Minibinder design against a Persephonella TOBE domain

An isoleucine on a β-strand, with lysines nearby, marks the binding site on this TOBE domain-containing protein from an unclassified Persephonella.

Target sequence: MNKISGEIVEISSSENISLIAVNTGSRILYSLVVETPETAKYLKIGEKIYLLVKETEIALAKDMQSCQTSFLNQINCTVEKIISGKVLSKIVLNCETCQLKSILPSKAIKQMSLKENENVVALIKANEITIMEANG

Starting binder, 64 residues: GKKERLRIFIKFFRENEDEADNVLDKKPKKEILPALKAVLKKHGVKFTDSEDDIIWDASLQQNL

Backbone model:
């Protein structure tokens, strides 16, 4: 599980869902949650929280060069370590102020010719990030 | 058989996810397999030298 600390800076709600903008220091990240300020007390501007994302939900791209995507969360990283198995690989990423981990098919790593020390963009859908209150 | 051994190691690493992830995330690559074996030994899980690849694969599959 990846864990990124941040502070809520914007909330956009409709019915039972909210899009939460979170300042992580280096960039704004987005989480889509099935909660609102009316149903969850922690959903307020200035609240310190953790963003949680599964390692299997972090995609990687290299050479994006102004490519338009629907990924609201794009984090500049370098590849620290690639742990390759027969079917699955674990990629350890150094990202600005945090470490992230991605679990991907080894086929994708080979197709990308991904190597340690390369620059990549970590791509995360807003609906694959959830929020945990900063008390643990 | 190899499939049964793989399932045993996957189950073990899932039950000990924090220890397994600490090895994978923090250790240099050359130290990972010895450290995974040390975690197995600490918990009394037996293995043989022929099982290195199975232990390695299990440590990665525990996240599924």
């Amino acid at each position: 599980m990846n864990k990124i600390s941040g502070e809520i800076v914007e909330i956009s709600s409709s019915e039972n869902i909210s899009l939460i903008a979170v300042n992580t220091g280096s960039r704004i990240l987005y989480s889509l949650v099935v909660e609102t300020p009316e149903t969850a007390k922690y959903l307020k501007i200035g609240e310190k929280i953790y963003l949680l994302v599964k390692e299997t939900e972090i995609a990687l791209a290299k050479d994006m060069q102004s490519c338009q995507t629907s990924f609201l969360n794009q984090i500049n990283c370098t590849v620290e370590k690639i742990i390759s198995g027969k079917v699955l690989s674990k990629i350890v990423l150094n990202c600005e102020t945090c470490q992230l981990k991605s679990i991907l098919p080894s086929k994708a790593i080979k197709q990308m010719s991904l190597k340690e020390n390369e620059n990549v963009v970590a791509l995360i859908k807003a609906n694959e990030i959830t929020i945990m209150e900063a008390n643990g | 058989g190899k499939k049964e051994r793989l399932r045993i190691f996957i189950k073990f690493f899932r039950e000990n996810e924090d220890e397994a992830d600490n090895v994978l995330d923090k250790k240099p690559k050359k130290e990972i397999l010895p450290a995974l074996k040390a975690v197995l030994k600490k918990h009394g899980v037996k293995f043989t030298d022929s099982e290195d690849d199975i232990i390695w694969d299990a440590s990665l599959q525990q996240n599924l």

All structures and binding changes here are computed from modelled interfaces, not measured. At the start, binder residues L24, I32, W56 and L60 gather around that isoleucine, target I83. Binder D21 and D25 pair with target K90, and D25 also with K101. Each trial mutates the reference, meaning the best binder so far, and is compared with it.

Trial 1 makes L24Y in helix 2, where the leucine lies against target I83 and K90 and forms a backbone hydrogen bond to K81. The mutation is predicted to be severely damaging. No reliable bound arrangement emerges, which suggests that a bulky, rigid ring with a polar tip fits this space poorly.

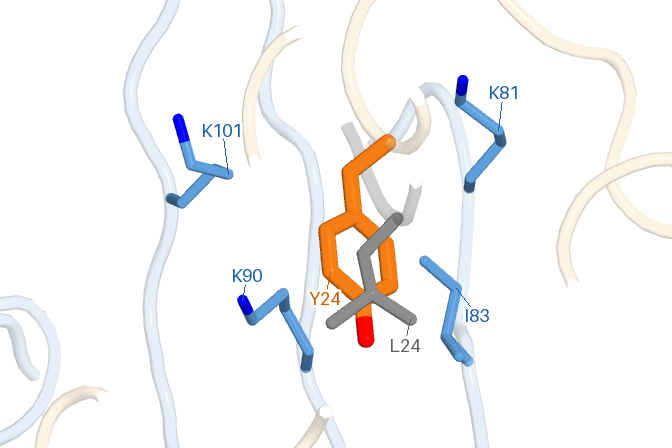
L24Y with target K81, I83, K90 and K101, showing the old side chain in gray, the new one in orange and target residues in blue. Here and below, any dashes link polar atoms that lie close in one sampled model; the discussion ignores those that don't recur across predictions.

Trial 2 makes N63S in helix 4, replacing an asparagine that rests on target I103. This is predicted to be advantageous, and S63 enters the reference. The serine hydrogen-bonds to target E55, so a short hydroxyl side chain may suit this acidic neighbor better than the amide does.

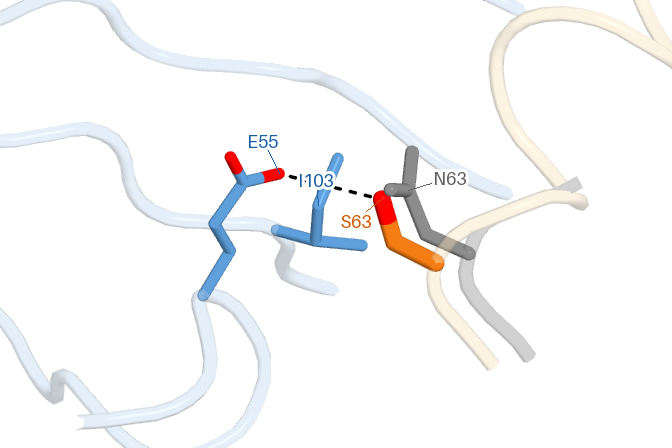
N63S with target E55 and I103.

Trial 3 combines L6N in helix 1, S50A in a loop and D53E in helix 4. None of the original residues holds a steady contact with the target. The set is predicted to be highly damaging, and the binder cannot be placed with confidence. Interface contacts do not explain the loss.

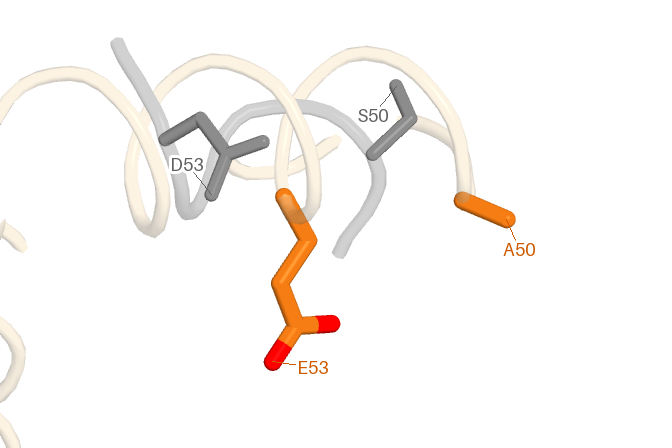
S50A and D53E, with no target residue close enough to draw.

Trial 4 tests D53E alone, again replacing an aspartate with no lasting target contact. It is predicted to be tolerated, with essentially no change, and the reference keeps D53. The glutamate finds no steady partner either, and by itself it cannot account for trial 3.

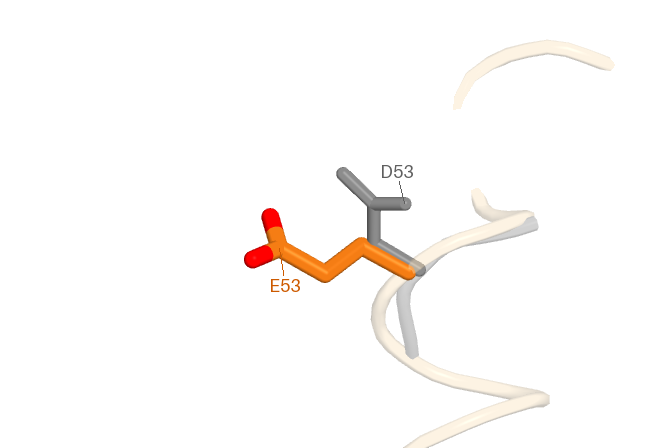
D53E, with no target residue near enough to show.

Trial 5 makes K26R in helix 2, K27Q in the following loop and I32F in helix 3. Binder K26 grazes target K81, K27 forms a backbone hydrogen bond to it, and I32 sits against target I83. Together the mutations are predicted to be strongly damaging, leaving no dependable complex. Phenylalanine may crowd I83, although its effect is not isolated.

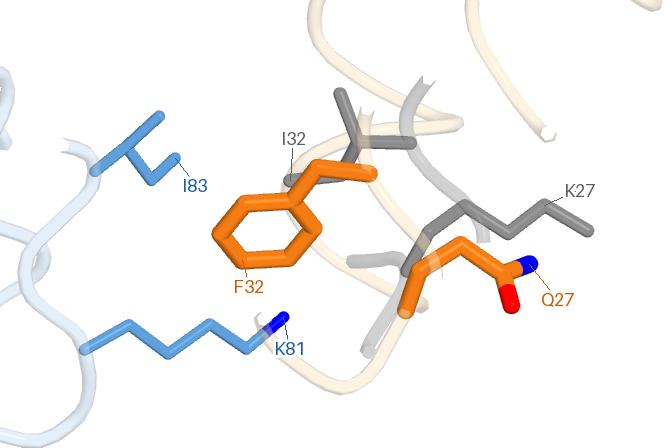
I32F and K27Q with target K81 and I83.

Trial 6 brings together E17M and L24I in helix 2 and L60M in helix 4. Binder E17 brushes target M1, L24 meets K81, I83 and K90, and L60 leans on L88. This variant is predicted to be severely damaging, and its placement is uncertain. A β-branched isoleucine could sit badly in the helix, but either methionine may contribute.

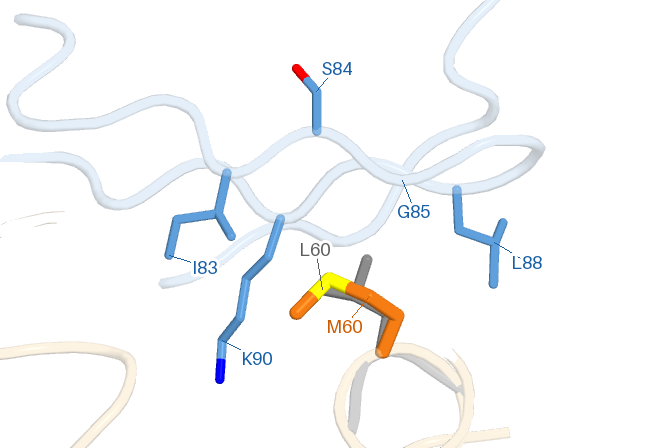
L60M with target I83, S84, G85, L88 and K90.

Trial 7 makes I8E in helix 1, with D57E and Q62R in helix 4. Of the old residues, only D57 reaches the target, lightly touching K86. The combination is predicted to be advantageous, and all three mutations are carried forward. Binder E57 now lies against target G85 and K86 and hydrogen-bonds to the K86 backbone. Binder E8 has no steady partner, and R62 sits near the like charge of target K90. Elsewhere, binder S63 trades its bond to E55 for contact with I103, and L60 leaves L88. Glutamate's longer reach to the target loop is a plausible but unisolated source of the gain.

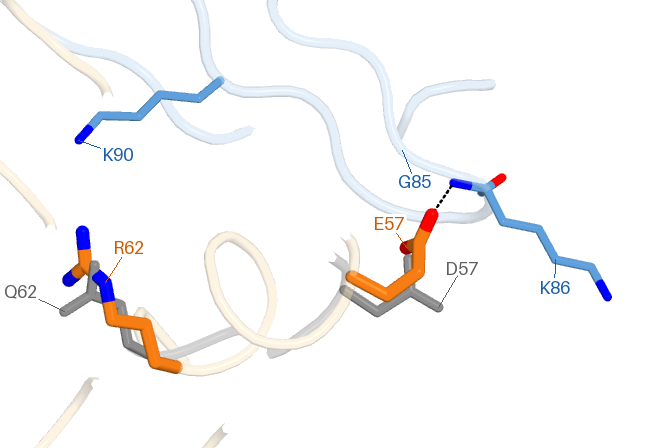
D57E and Q62R with target G85, K86 and K90.

Trial 8 joins the loop mutations K46S and S50A to D53E, all at positions without steady target contacts. The set is predicted to be tolerated, about level with the reference, and is not kept. Binder E53 now forms a salt bridge with target K86, but such a pair may add little if water competes for both charges.

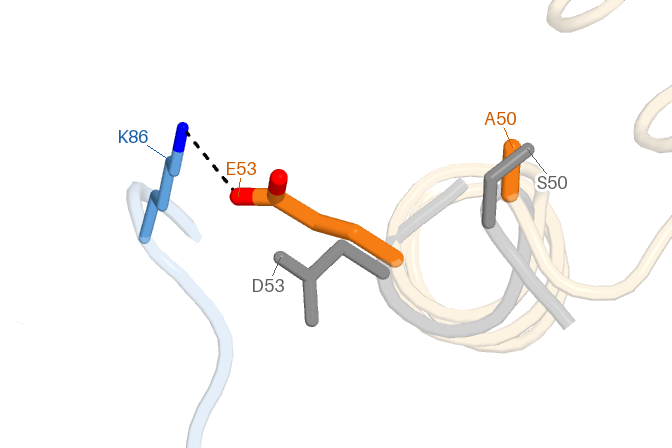
D53E and S50A with target K86.

Trial 9 makes D25K and K26H in helix 2 and K29R in helix 3. Binder D25 forms salt bridges with target K90 and K101, K26 skims K81, and K29 rests on K81 while pairing with E116. The result is predicted to be highly damaging, with no credible docking. Charge reversal at position 25 is the likeliest cause, since it points a lysine toward other lysines, though the accompanying mutations may matter too.

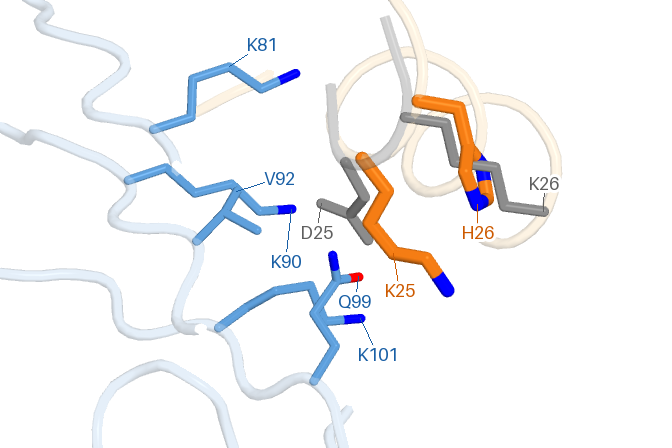
D25K and K26H with target K81, K90, V92, Q99 and K101.

Trial 10 combines L6N, L24M and S50A. Only L24 has steady target contacts, with K81, I83 and K90. These mutations are predicted to be advantageous, and all join the reference. Binder M24 keeps the K81 backbone bond and the I83 contact but gives up K90, while binder L60 gains contact with L88 and K90. Flexible methionine may let the neighboring helix settle more closely, although it is not tested alone. Evidently L6N and S50A, both present in trial 3, are not ruinous in every setting.

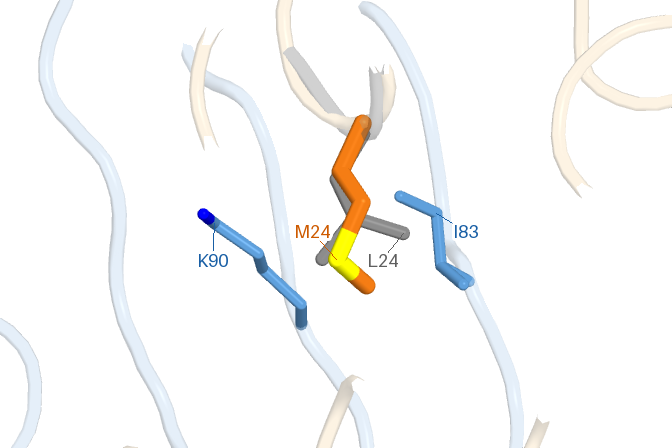
L24M with target I83 and K90.

Trial 11 makes M24A, K29L and E57I. Binder M24 covers target I83, K29 meets K81 and E116, and E57 engages G85 and the K86 backbone. The change is predicted to be severely damaging, and no well-defined complex results. Losing nonpolar bulk, a salt bridge and a hydrogen-bonding side chain at once probably removes too much support.

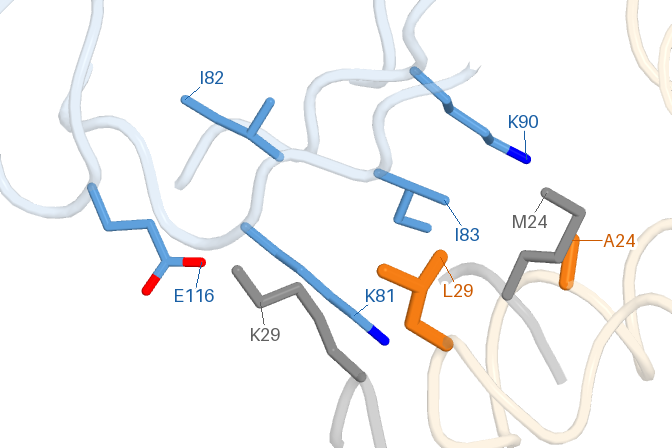
M24A and K29L with target K81, I82, I83, K90 and E116.

Trial 12 introduces K26H, K29S and L60V. Binder K26 is at the fringe of target K81, K29 contacts K81 and E116, and L60 nestles among I83, L88 and K90. This set is predicted to be strongly damaging. H26 just reaches target K81 and Q99, S29 only grazes K81 and E116, and V60 contacts L88 and S89. Shortening positions 29 and 60 plausibly costs more than is recovered by new contacts from binder D25, I32 and E57.

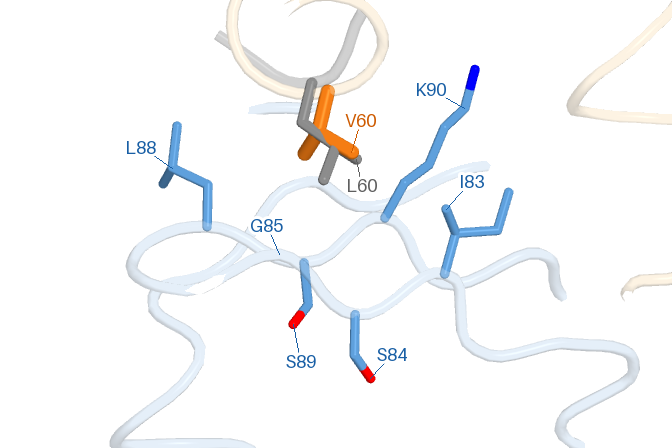
L60V with target I83, S84, G85, L88, S89 and K90.

Trial 13 makes A20V, M24F and K27Y. Binder A20, in helix 2, has no steady partner, M24 touches target I83, and both M24 and K27 form backbone bonds to K81. The trio is predicted to be highly damaging. V20 still has no partner, while F24 and Y27 preserve the old contacts and F24 adds K90. However, binder D21 loses its salt bridge to K90 and D25 its backbone bond to K81. The rings may displace helix 2, a cost that new hydrogen bonds from binder E17 and S63 apparently do not repay.

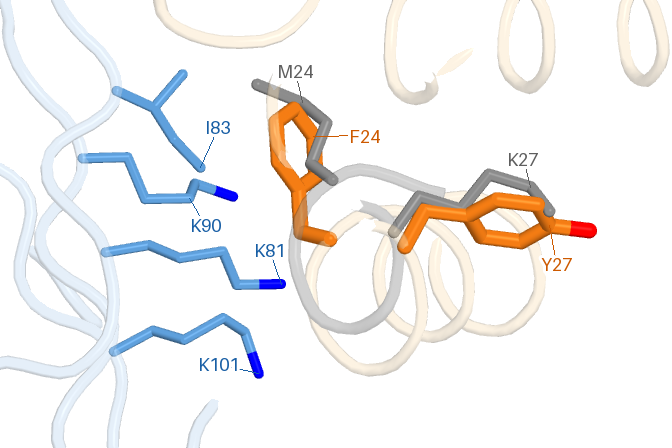
M24F and K27Y with target K81, I83, K90 and K101.

Trial 14 tests L60F alone, replacing the leucine that lies against target I83, L88 and K90. It is predicted to be damaging. The ring keeps those partners and extends to S84, G85 and S89, but binder M24 loses I83 and S63 loses I103. The larger side chain seems to win its contacts by pushing other parts of the binder away.

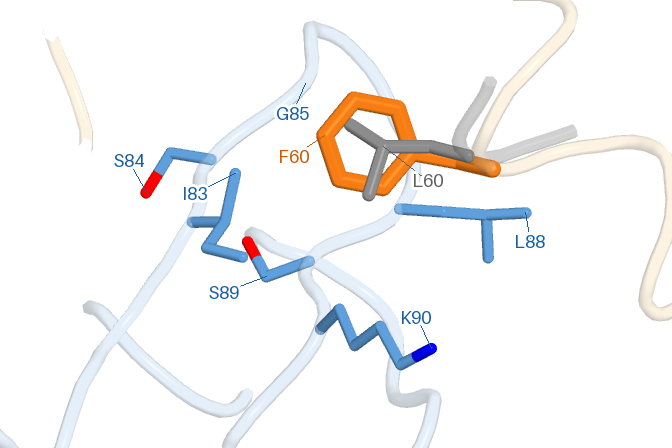
L60F with target I83, S84, G85, L88, S89 and K90.

Trial 15 makes M24L, K29F and I32M. Binder M24 and I32 both touch target I83, while K29 lies along K81 and pairs with E116. The combination is predicted to be severely damaging, with no trustworthy binding geometry. Leucine serves at position 24 in earlier references, so suspicion falls more on the lost charge at 29 or the altered shape at 32.

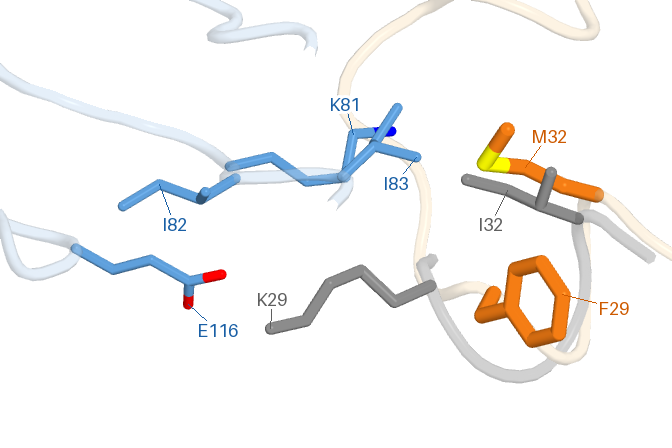
K29F and I32M with target K81, I82, I83 and E116.

Trial 16 combines D25F, K27S and I32F. Binder D25 pairs with target K90 and K101, D25 and K27 form backbone bonds to K81, and I32 rests on I83. These mutations are predicted to be strongly damaging, and the binder finds no convincing position. Removing the carboxylate and crowding I83 are both reasonable explanations, which this trial cannot separate.

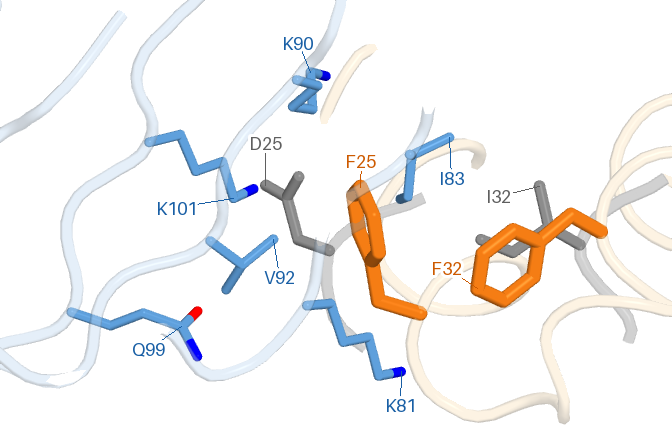
D25F and I32F with target K81, I83, K90, V92, Q99 and K101.

The best design overall is the reference from trial 10, carrying L6N, I8E, L24M, S50A, D57E, Q62R and N63S. It is predicted to be far better than the starting binder, and its interface is modelled with confidence.

Final binder: GKKERNREFIKFFRENEDEADNVMDKKPKKEILPALKAVLKKHGVKFTDAEDDIIWEASLQRSL

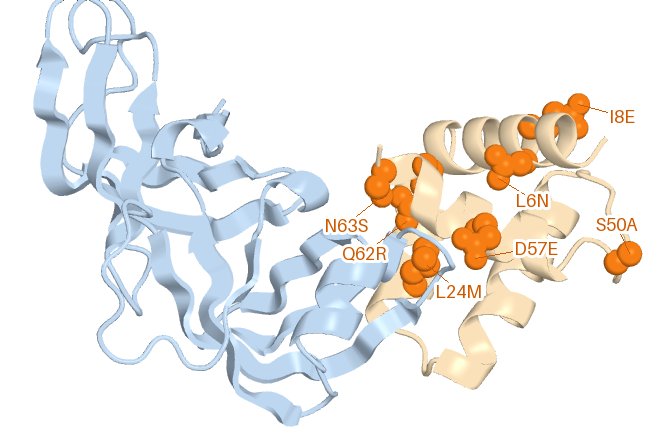
The whole final complex, with the target in pale blue, the binder in pale orange and side chains that differ from the start as orange spheres.

The predictions favor a closely fitted nonpolar cluster, with binder M24, I32, W56 and L60 around target I83, and binder L60 and L64 against target L88. Position 24 does best with methionine or leucine, and position 60 with leucine. Tyrosine at 24 and phenylalanine at 60 are each predicted to be damaging on their own. The case for isoleucine at 32 rests on combined mutations, and W56 and L64 are untested.

Around this cluster, the predictions favor acidic residues at binder positions 21 and 25 for target K90 and K101, and lysine at 29 for target E116. They also favor intact backbone bonds from positions 24, 25 and 27 to target K81, glutamate at 57 for the target's G85–K86 loop, and a small serine at 63, the only gain traced to a single mutation. They argue against adding aromatic bulk to the cluster and, less directly, against shrinking its side chains or removing the charges at 25 and 29. An extra contact appears to be worth little if it disturbs those already in place.